# Nanobody design review: NusB

The target is the bacterial antitermination protein NusB.

Target sequence: MSQKYHFQAVIESAGGGGAFVIIPFDVEKVFGQKRVKIRATIDGEPYRGTLVRMGTPHHMLLVLKEIREKIGKSFGDEVTIEFEEDLETRQVVIPADLQQAFKAAPAAQAFFNRLSYSHQREYVNWIAEAKREQTRQSRIQRTIEMLIQGKSEH

Starting nanobody, numbered sequentially like the target: EVQLVESGGGLVQPGGSLRLSCAASGFTFSSYLMAWYRQAPGKGRELVAGIALDDVTLVADSVKGRFTISRDNAKNTLYLQMNSLRPEDTAVYYCAADRDNGSVEDEDFDYWGQGTLVTVSS

Backbone model:
């Protein structure tokens, strides 16, 4: 079971008329990942999405116009937030030979597991595009090297 | 099939203006995180501006006050209004879309356009 988080926050205004609340803790440190899908209630109104970070030190939870209308609140109003991580995530299928390479390189595997679905897919697709076995194995080794260097794309 | 097609690039003098458009098809436009990125010659790709659900926007510090991101959900079109252009704004500009509405800083977008060139030169 995922842990539930509970806090109160003030609805803040963003450009373009949008609204959000600030998550009052370091989401990346707490969850070990930059992209966190959540299930939440905002004053009891359900919300499901991803915590957003747009050039600020803290993640934000969007307070959609539809939700603001239902709860009768606007900018400057306080809301009660309850949320938990939504563990229903997209998964990249890791081929067996790449999985074997990860066993020999635990740091590369750890970095790969922290990558987004799209970045994971790009590495896997690049390996899969190789038509010759020699090229495929070279791309696997290059992938391991880049992951050890902390590179999110090849 | 998802497609993003940028337009509106070109050659402009310093101090000029351009409006970039990104026509989107193949998905429900209003539910996506959208962004403009640019890549200058010899440099890495960098975020210019992002727009999330319910039009929450971010504009990079280097272009704040000069560039405005917006979108028209009825037309499935993302815009970048670029004013007071400078030579350092010269780059290929890319439209990007992300279904998961995540972080614009990690460049983890599901879909990318092919780019439109903006050249700012006297």
């Amino acid at each position: 079971m995922s842990q539930k988080y509970h806090f109160q926050a003030v609805i803040e205004s963003a450009g373009g008329g949008g609204a959000f609340v600030i998550i009052p803790f370091d989401v990346e440190k707490v969850f070990g990942q930059k992209r966190v899908k959540i299930r939440a209630t905002i004053d009891g109104e359900p919300y499901r999405g991803t915590l957003v970070r747009m050039g600020t030190p803290h993640h934000m939870l969007l307070v959609l116009k539809e939700i603001r209308e239902k709860i009768g609140k606007s900018f400057g109003d306080e809301v009660t937030i309850e949320f938990e991580e939504d563990l229903e995530t997209r998964q990249v299928v890791i081929p067996a030979d790449l999985q074997q390479a990860f066993k020999a390189a635990p740091a590369a595997q750890a970095f790969f597991n922290r990558l987004s679905y799209s970045h994971q897919r790009e590495y896997v697709n690049w390996i899969a595009e190789a038509k010759r076995e020699q090229t495929r194995q070279s791309r696997i080794q290059r992938t391991i090297e880049m992951l050890i260097q902390g590179k999110s794309e090849h | 099939e998802v497609q993003l097609v940028e337009s509106g690039g070109g050659l402009v003098q310093p101090g000029g203006s351009l409006r970039l458009s990104c026509a989107a098809s193949g998905f429900t436009f209003s539910s996506y995180l959208m962004a403009w990125y640019r890549q200058a010659p010899g440099k890495g790709r960098e975020l210019v501006a992002g727009i999330a659900l319910d039009d929450v926007t971010l504009v990079a510090d280097s272009v704040k006050g000069r560039f405005t991101i917006s979108r028209d959900n009825a037309k499935n079109t993302l815009y970048l209004q670029m004013n007071s252009l400078r030579p350092e704004d010269t780059a290929v500009y890319y439209c990007a879309a992300d279904r998961d509405n995540g972080s614009v800083e990690d460049e983890d977008f599901d879909y990318w356009g092919q780019g439109t060139l903006v050249t700012v030169s006297s």

All structures and binding outcomes here are computed predictions, not measurements.

## CDR3 and the target's basic side chains

Round 1 tests D100->Q/V104->D. Binder D100 forms a salt bridge with target K37, and V104 rests against target M54. This pair is predicted to loosen binding relative to the starting design. No reliable pose emerges, but losing a charge pair and placing an acid beside methionine are both plausible costs.

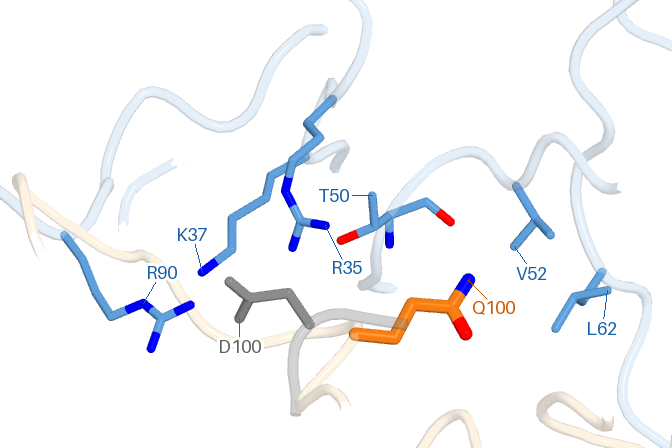
D100->Q near target R35, K37 and T50, with the old side chain gray, the new one orange and target residues blue. The close-ups each come from a single predicted structure, whose polar contacts are dashed; the text follows the consensus of the predictions, so the two can differ.

Round 2 makes N101->R/E107->D. N101 grazes target T50, V52 and L62, while E107 has no lasting contact. From what the model says, the pair likely diminishes binding. The pose is unresolved; arginine may fit poorly so near the target's positive charges.

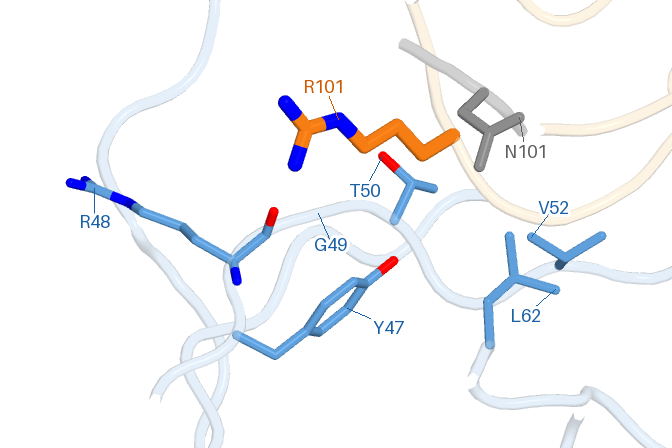
N101->R near target T50, V52 and L62.

Round 3 tries E105->D/F109->L. E105 hydrogen-bonds to the backbone of target G55, and F109 has no regular partner. The variant gains predicted affinity and becomes the parent sequence. D105 lies against target G55 and pairs with R53, whose backbone now bonds to that of binder V104. L109 stays unengaged. The shorter acid may seat the loop better, though neither mutation is tested alone.

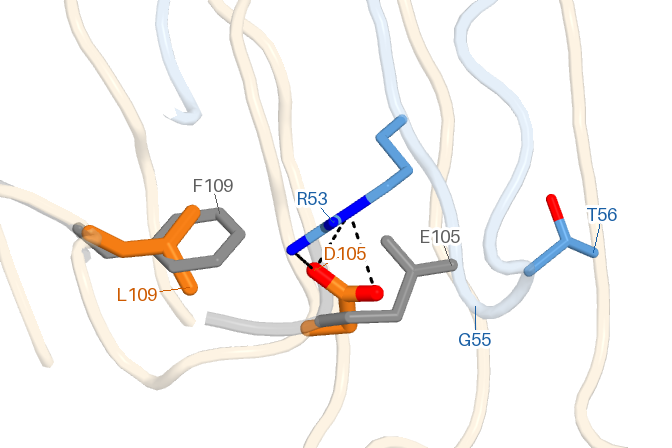
E105->D/F109->L with target R53, G55 and T56.

Round 4 introduces D100->I/V104->I. The backbone of D100 bonds to target T50, while V104 meets target R53 and M54. The affinity prediction is a steep decline from the parent sequence, with no dependable pose. Isoleucine may suit the basic surroundings of position 100 poorly, or crowd position 104.

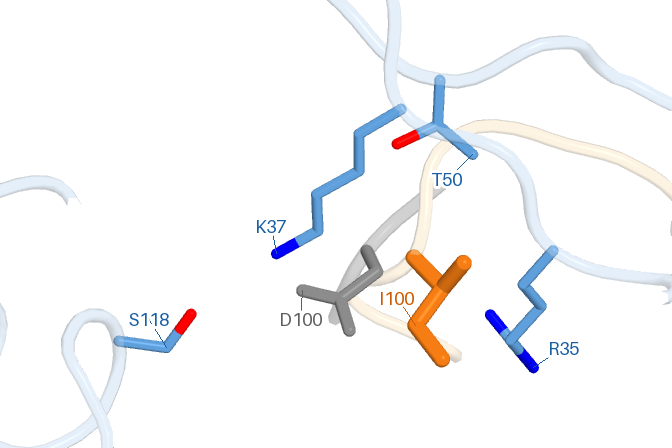
D100->I near target R35, K37 and T50.

Round 5 tests D98->R/D106->F. D98 forms a salt bridge with target R35, and D106 leans on target K34. This binder is predicted to hold the target far more loosely. It cannot be placed reliably, perhaps because it loses acids facing a basic patch and adds a repelling charge.

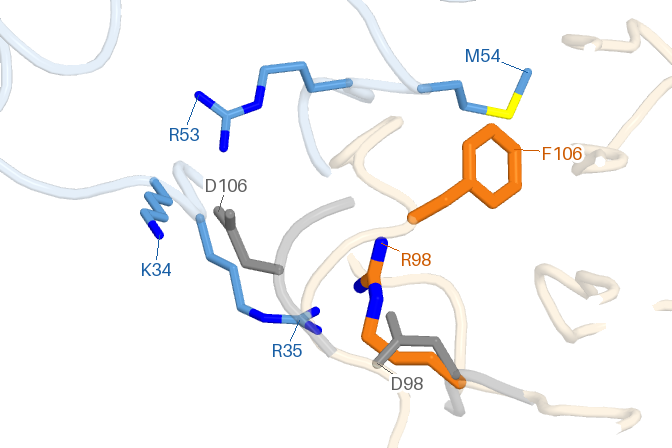
D98->R/D106->F with target K34, R35 and R53.

## CDR2 and the target's glycine-rich loop

Round 6 makes D54->E/L58->G. Binder D54 touches target L64, bonds to the K65 backbone and pairs with R68; binder L58 rests on target M54. According to the model, the pair likely enhances binding greatly, and it is carried forward. E54 keeps the aspartate's contacts, lies against target K65 and adds a backbone hydrogen bond with G18. G58 only brushes target M54, which binder L33 now meets, and the binder's S103 backbone bonds to target R35. Longer reach at 54 and less bulk at 58 may together let the nanobody settle closer.

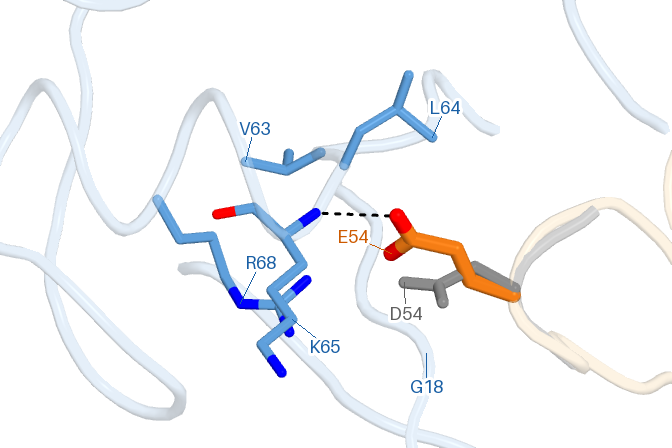
D54->E with target G18, L64, K65 and R68.

Round 7 tries A52->P/L53->D. A52 sits against target M54, and L53 against target L62. The variant loses much of its predicted affinity and has no trustworthy pose. Proline may distort CDR2, and aspartate is a poor partner for a nonpolar surface.

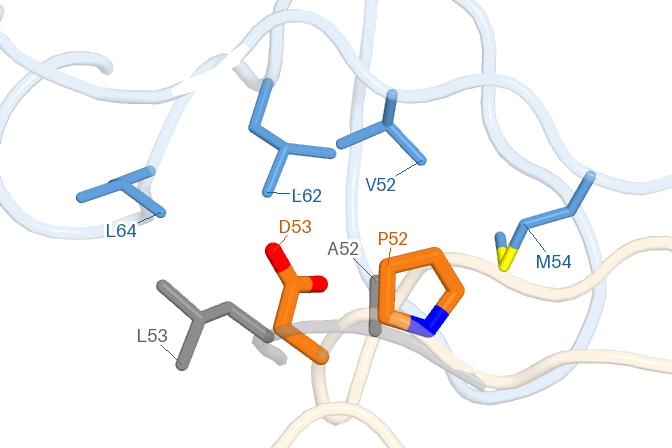
A52->P/L53->D near target M54, L62 and L64.

Round 8 introduces V56->M/D106->Y. V56 nestles among target G18, A19, F20 and L62, while D106 now pairs with target R35. The computed result is a large decline from the parent sequence. With no settled pose, an overfilled site at 56 and a lost salt bridge are both possible causes.

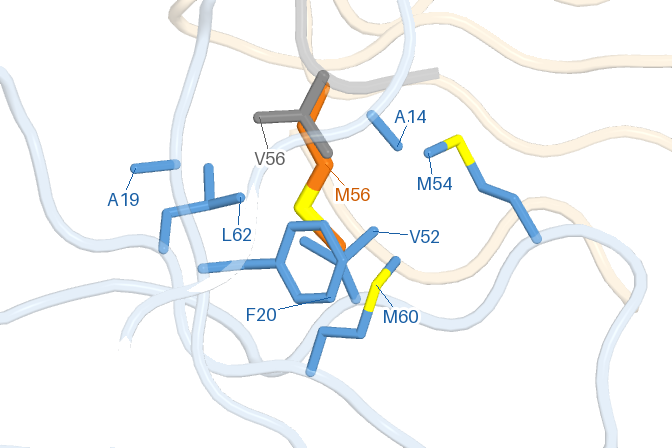
V56->M among target A19, F20 and L62.

Round 9 tests E54->V/G102->A. E54 engages target G18, L64, K65 and R68, while G102 skims target R35 and T50 through R53. With these mutations, modelled binding is far looser and the pose is uncertain. Valine cannot keep the salt bridge, and even a methyl group may crowd position 102.

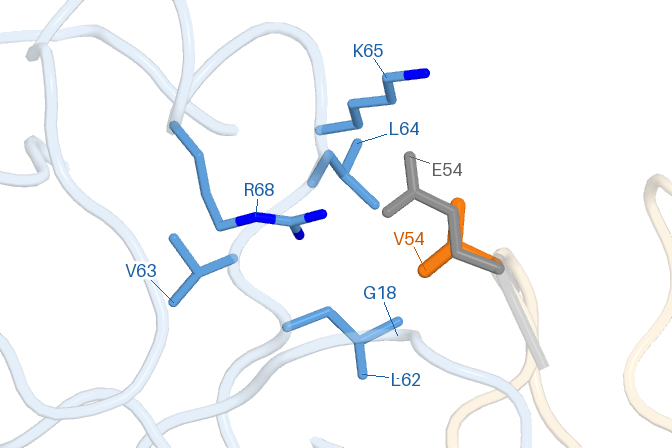
E54->V near target G18, K65 and R68.

Round 10 makes D55->K/T57->H. Binder D55 shares a backbone hydrogen bond with target G16, and T57 lies against target G15. The model says the pair likely diminishes binding sharply, and it finds no firm pose. Larger side chains may not fit so close to this glycine-rich loop.

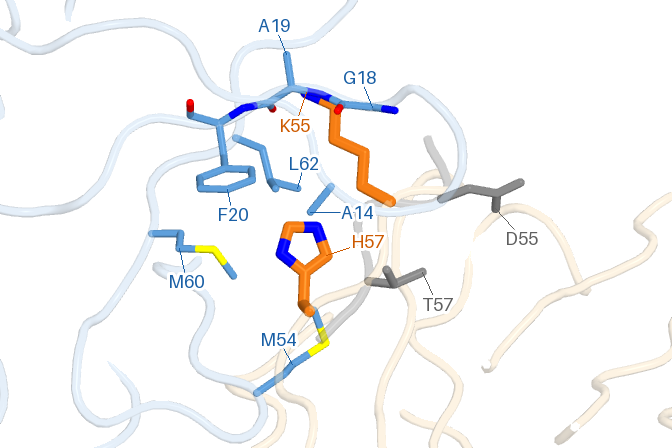
D55->K/T57->H near target A14, G18 and F20.

## The interface rim and its neighbouring contacts

Round 11 tries V59->Y/D106->E. V59 lightly touches target M54 and G55, and D106 pairs with target R35. The variant loses predicted affinity. Neither new residue holds a contact, and binder L47 leaves target M54. A new salt bridge from binder R99 to target E153 apparently fails to compensate, and retaining the charge at 106 does not preserve its pairing here.

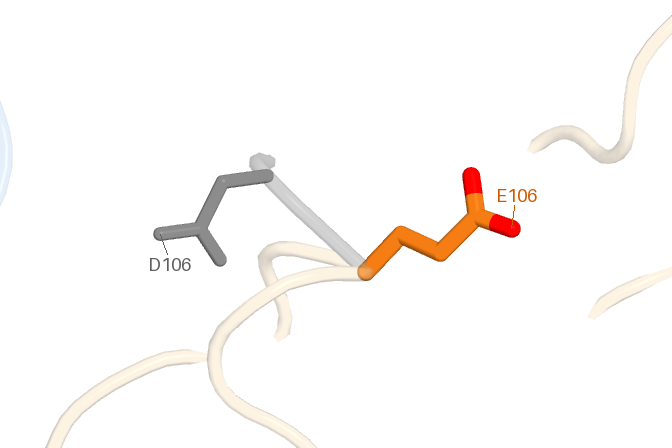
D106->E, with no target residue close enough to draw.

Round 12 introduces D98->Y/D100->L, replacing the salt-bridge partners of target R35 and K37. Predicted affinity falls far below that of the parent sequence. In a shifted pose, Y98 meets target R35 and V52, and L100 meets target L62. Binder D110 picks up R35, but V104 and D105 lose their bonds to target R53. Nonpolar contact seems a poor substitute for the original charge pairs.

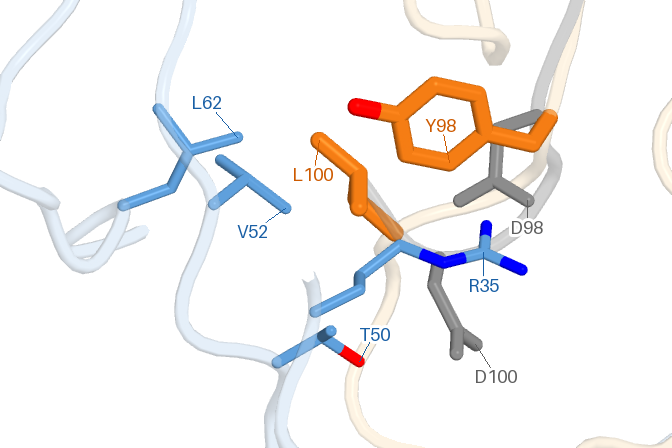
D98->Y/D100->L with target R35, V52 and L62.

Round 13 tests D55->N/R99->Q. D55 touches and hydrogen-bonds to target G16, while R99 has no consistent partner. This binder is predicted to bind about as well as the parent sequence, which stays in place. N55 still touches G16, and binder Q99 and D110 bond to target S118 and H119, respectively. Backbone bonds to target G16, R35 and R53 disappear, so gains and losses may cancel.

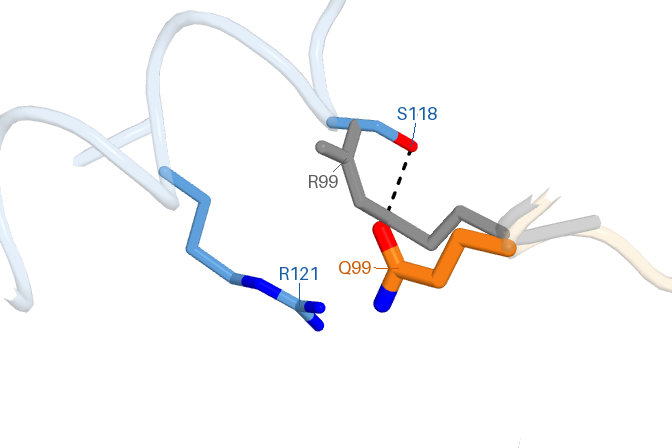
R99->Q with target S118 and R121.

Round 14 makes L53->W/E54->D. L53 rests on target L62, and E54 spans target G18, L64, K65 and R68. From what the model says, binding likely weakens greatly, and no clear pose remains. Tryptophan may be too bulky, while aspartate may give up the reach associated with round 6.

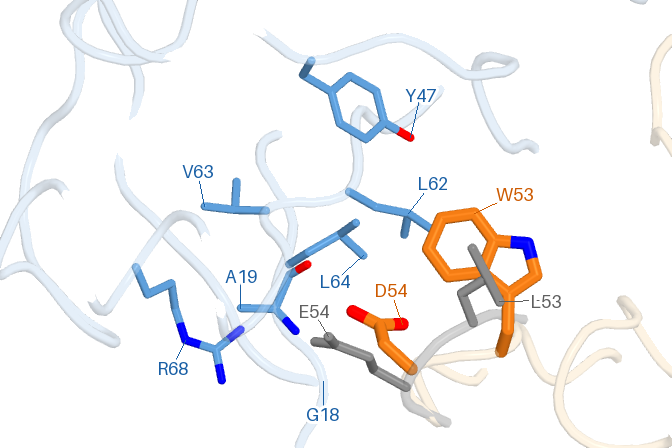
L53->W/E54->D near target G18, L62, L64 and R68.

## CDR3 beside target K34, R35 and R53

Round 15 tries D100->N/S103->R. D100 pairs with target K37 and bonds to T50; S103 touches target K34 and bonds through its backbone to R35. The variant suffers a large loss of predicted affinity. The pose shifts, leaving N100 scarcely in reach of K37 and R103 without a stable partner. Removing an acid while adding a base probably works against this positive surface.

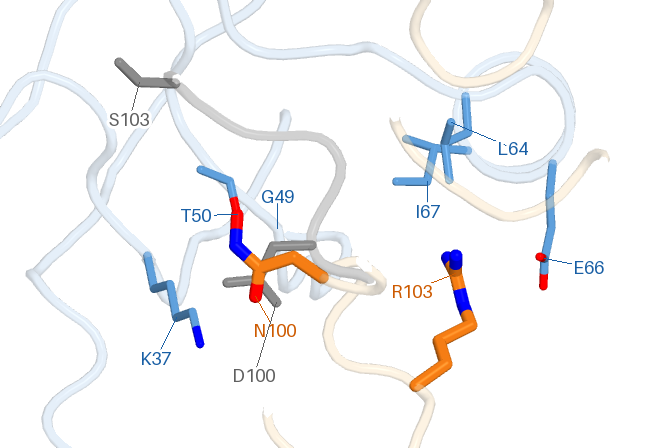
D100->N/S103->R with target K37, T50 and L64.

Round 16 introduces S103->G/L109->F. S103 contacts target K34 and R35, while L109 only grazes R35. The affinity prediction is an improvement, making this the new parent sequence. G103 keeps the backbone bond to R35, and F109 has no persistent contact. Binder G102 gains a backbone bond with target R53, and D100 and V104 settle against target K37 and K34, respectively. The salt bridges from D105 to target R53 and from D106 to target R35 are lost. Glycine may let the loop fit more closely, but its effect is not isolated.

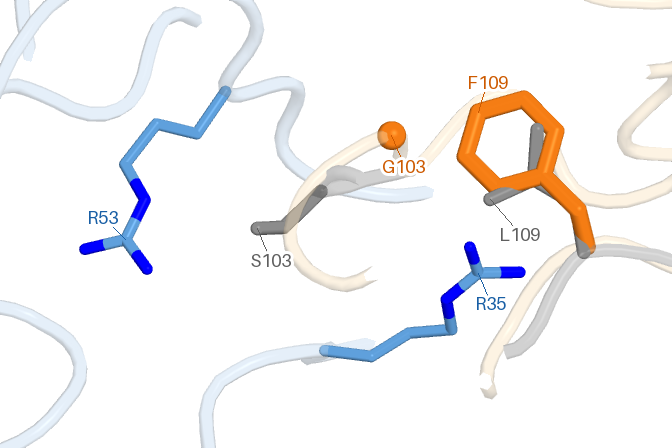
S103->G/L109->F with target R35 and R53.

Round 17 tests D105->Y/D108->Q. D105 now forms a salt bridge with target K34, and D108 with target R35. The pair is expected to make binding far looser. In a shifted pose, Y105 bonds to the backbone of target K34 and R35, Q108 hardly reaches R35, and binder G102 loses its bond with target R53. The new hydrogen bonds apparently cannot replace the charge pairs.

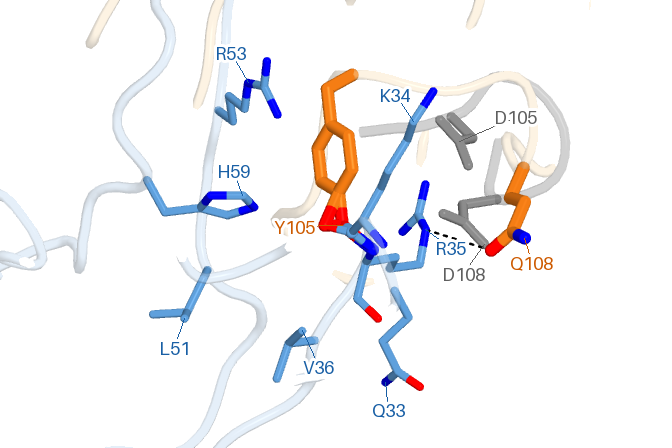
D105->Y/D108->Q with target K34, R35 and R53.

## The whole interface

The best design comes from round 16 and is predicted to bind far better than the start. It carries D54->E/L58->G/S103->G/E105->D, with position 109 back at phenylalanine.

Final sequence: EVQLVESGGGLVQPGGSLRLSCAASGFTFSSYLMAWYRQAPGKGRELVAGIALEDVTGVADSVKGRFTISRDNAKNTLYLQMNSLRPEDTAVYYCAADRDNGGVDDEDFDYWGQGTLVTVSS

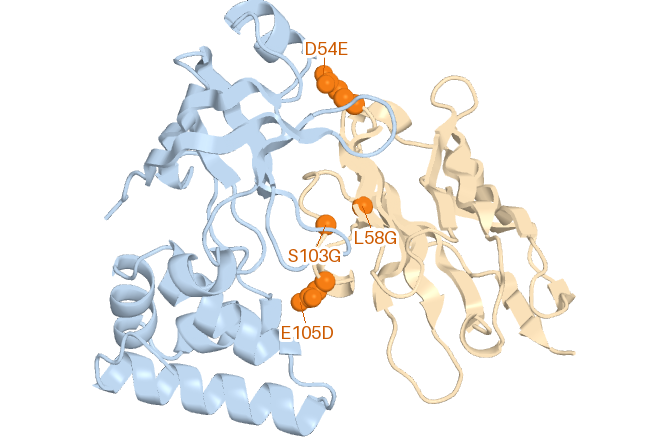
The final complex, with the target pale blue, the binder pale orange and side chains that differ from the start as orange spheres.

The predictions favor an acidic CDR3, with aspartates at 98, 100, 105 and 108 facing target K34, R35 and K37. Glycines at 102 and 103, together with V104, supply backbone bonds to target R35 and R53. In CDR2, they favor glutamate at 54 reaching target K65 and R68, modest nonpolar side chains at 53 and 56 against target L62, and glycine at 58, with binder L33, L47 and A52 covering target M54.

Because mutations come in pairs, these preferences are inferences. The predictions argue against adding positive charge or removing the paired acids opposite the basic patch, and against proline or extra bulk where CDR2 positions 52, 53 and 55 to 57 lie close to the target.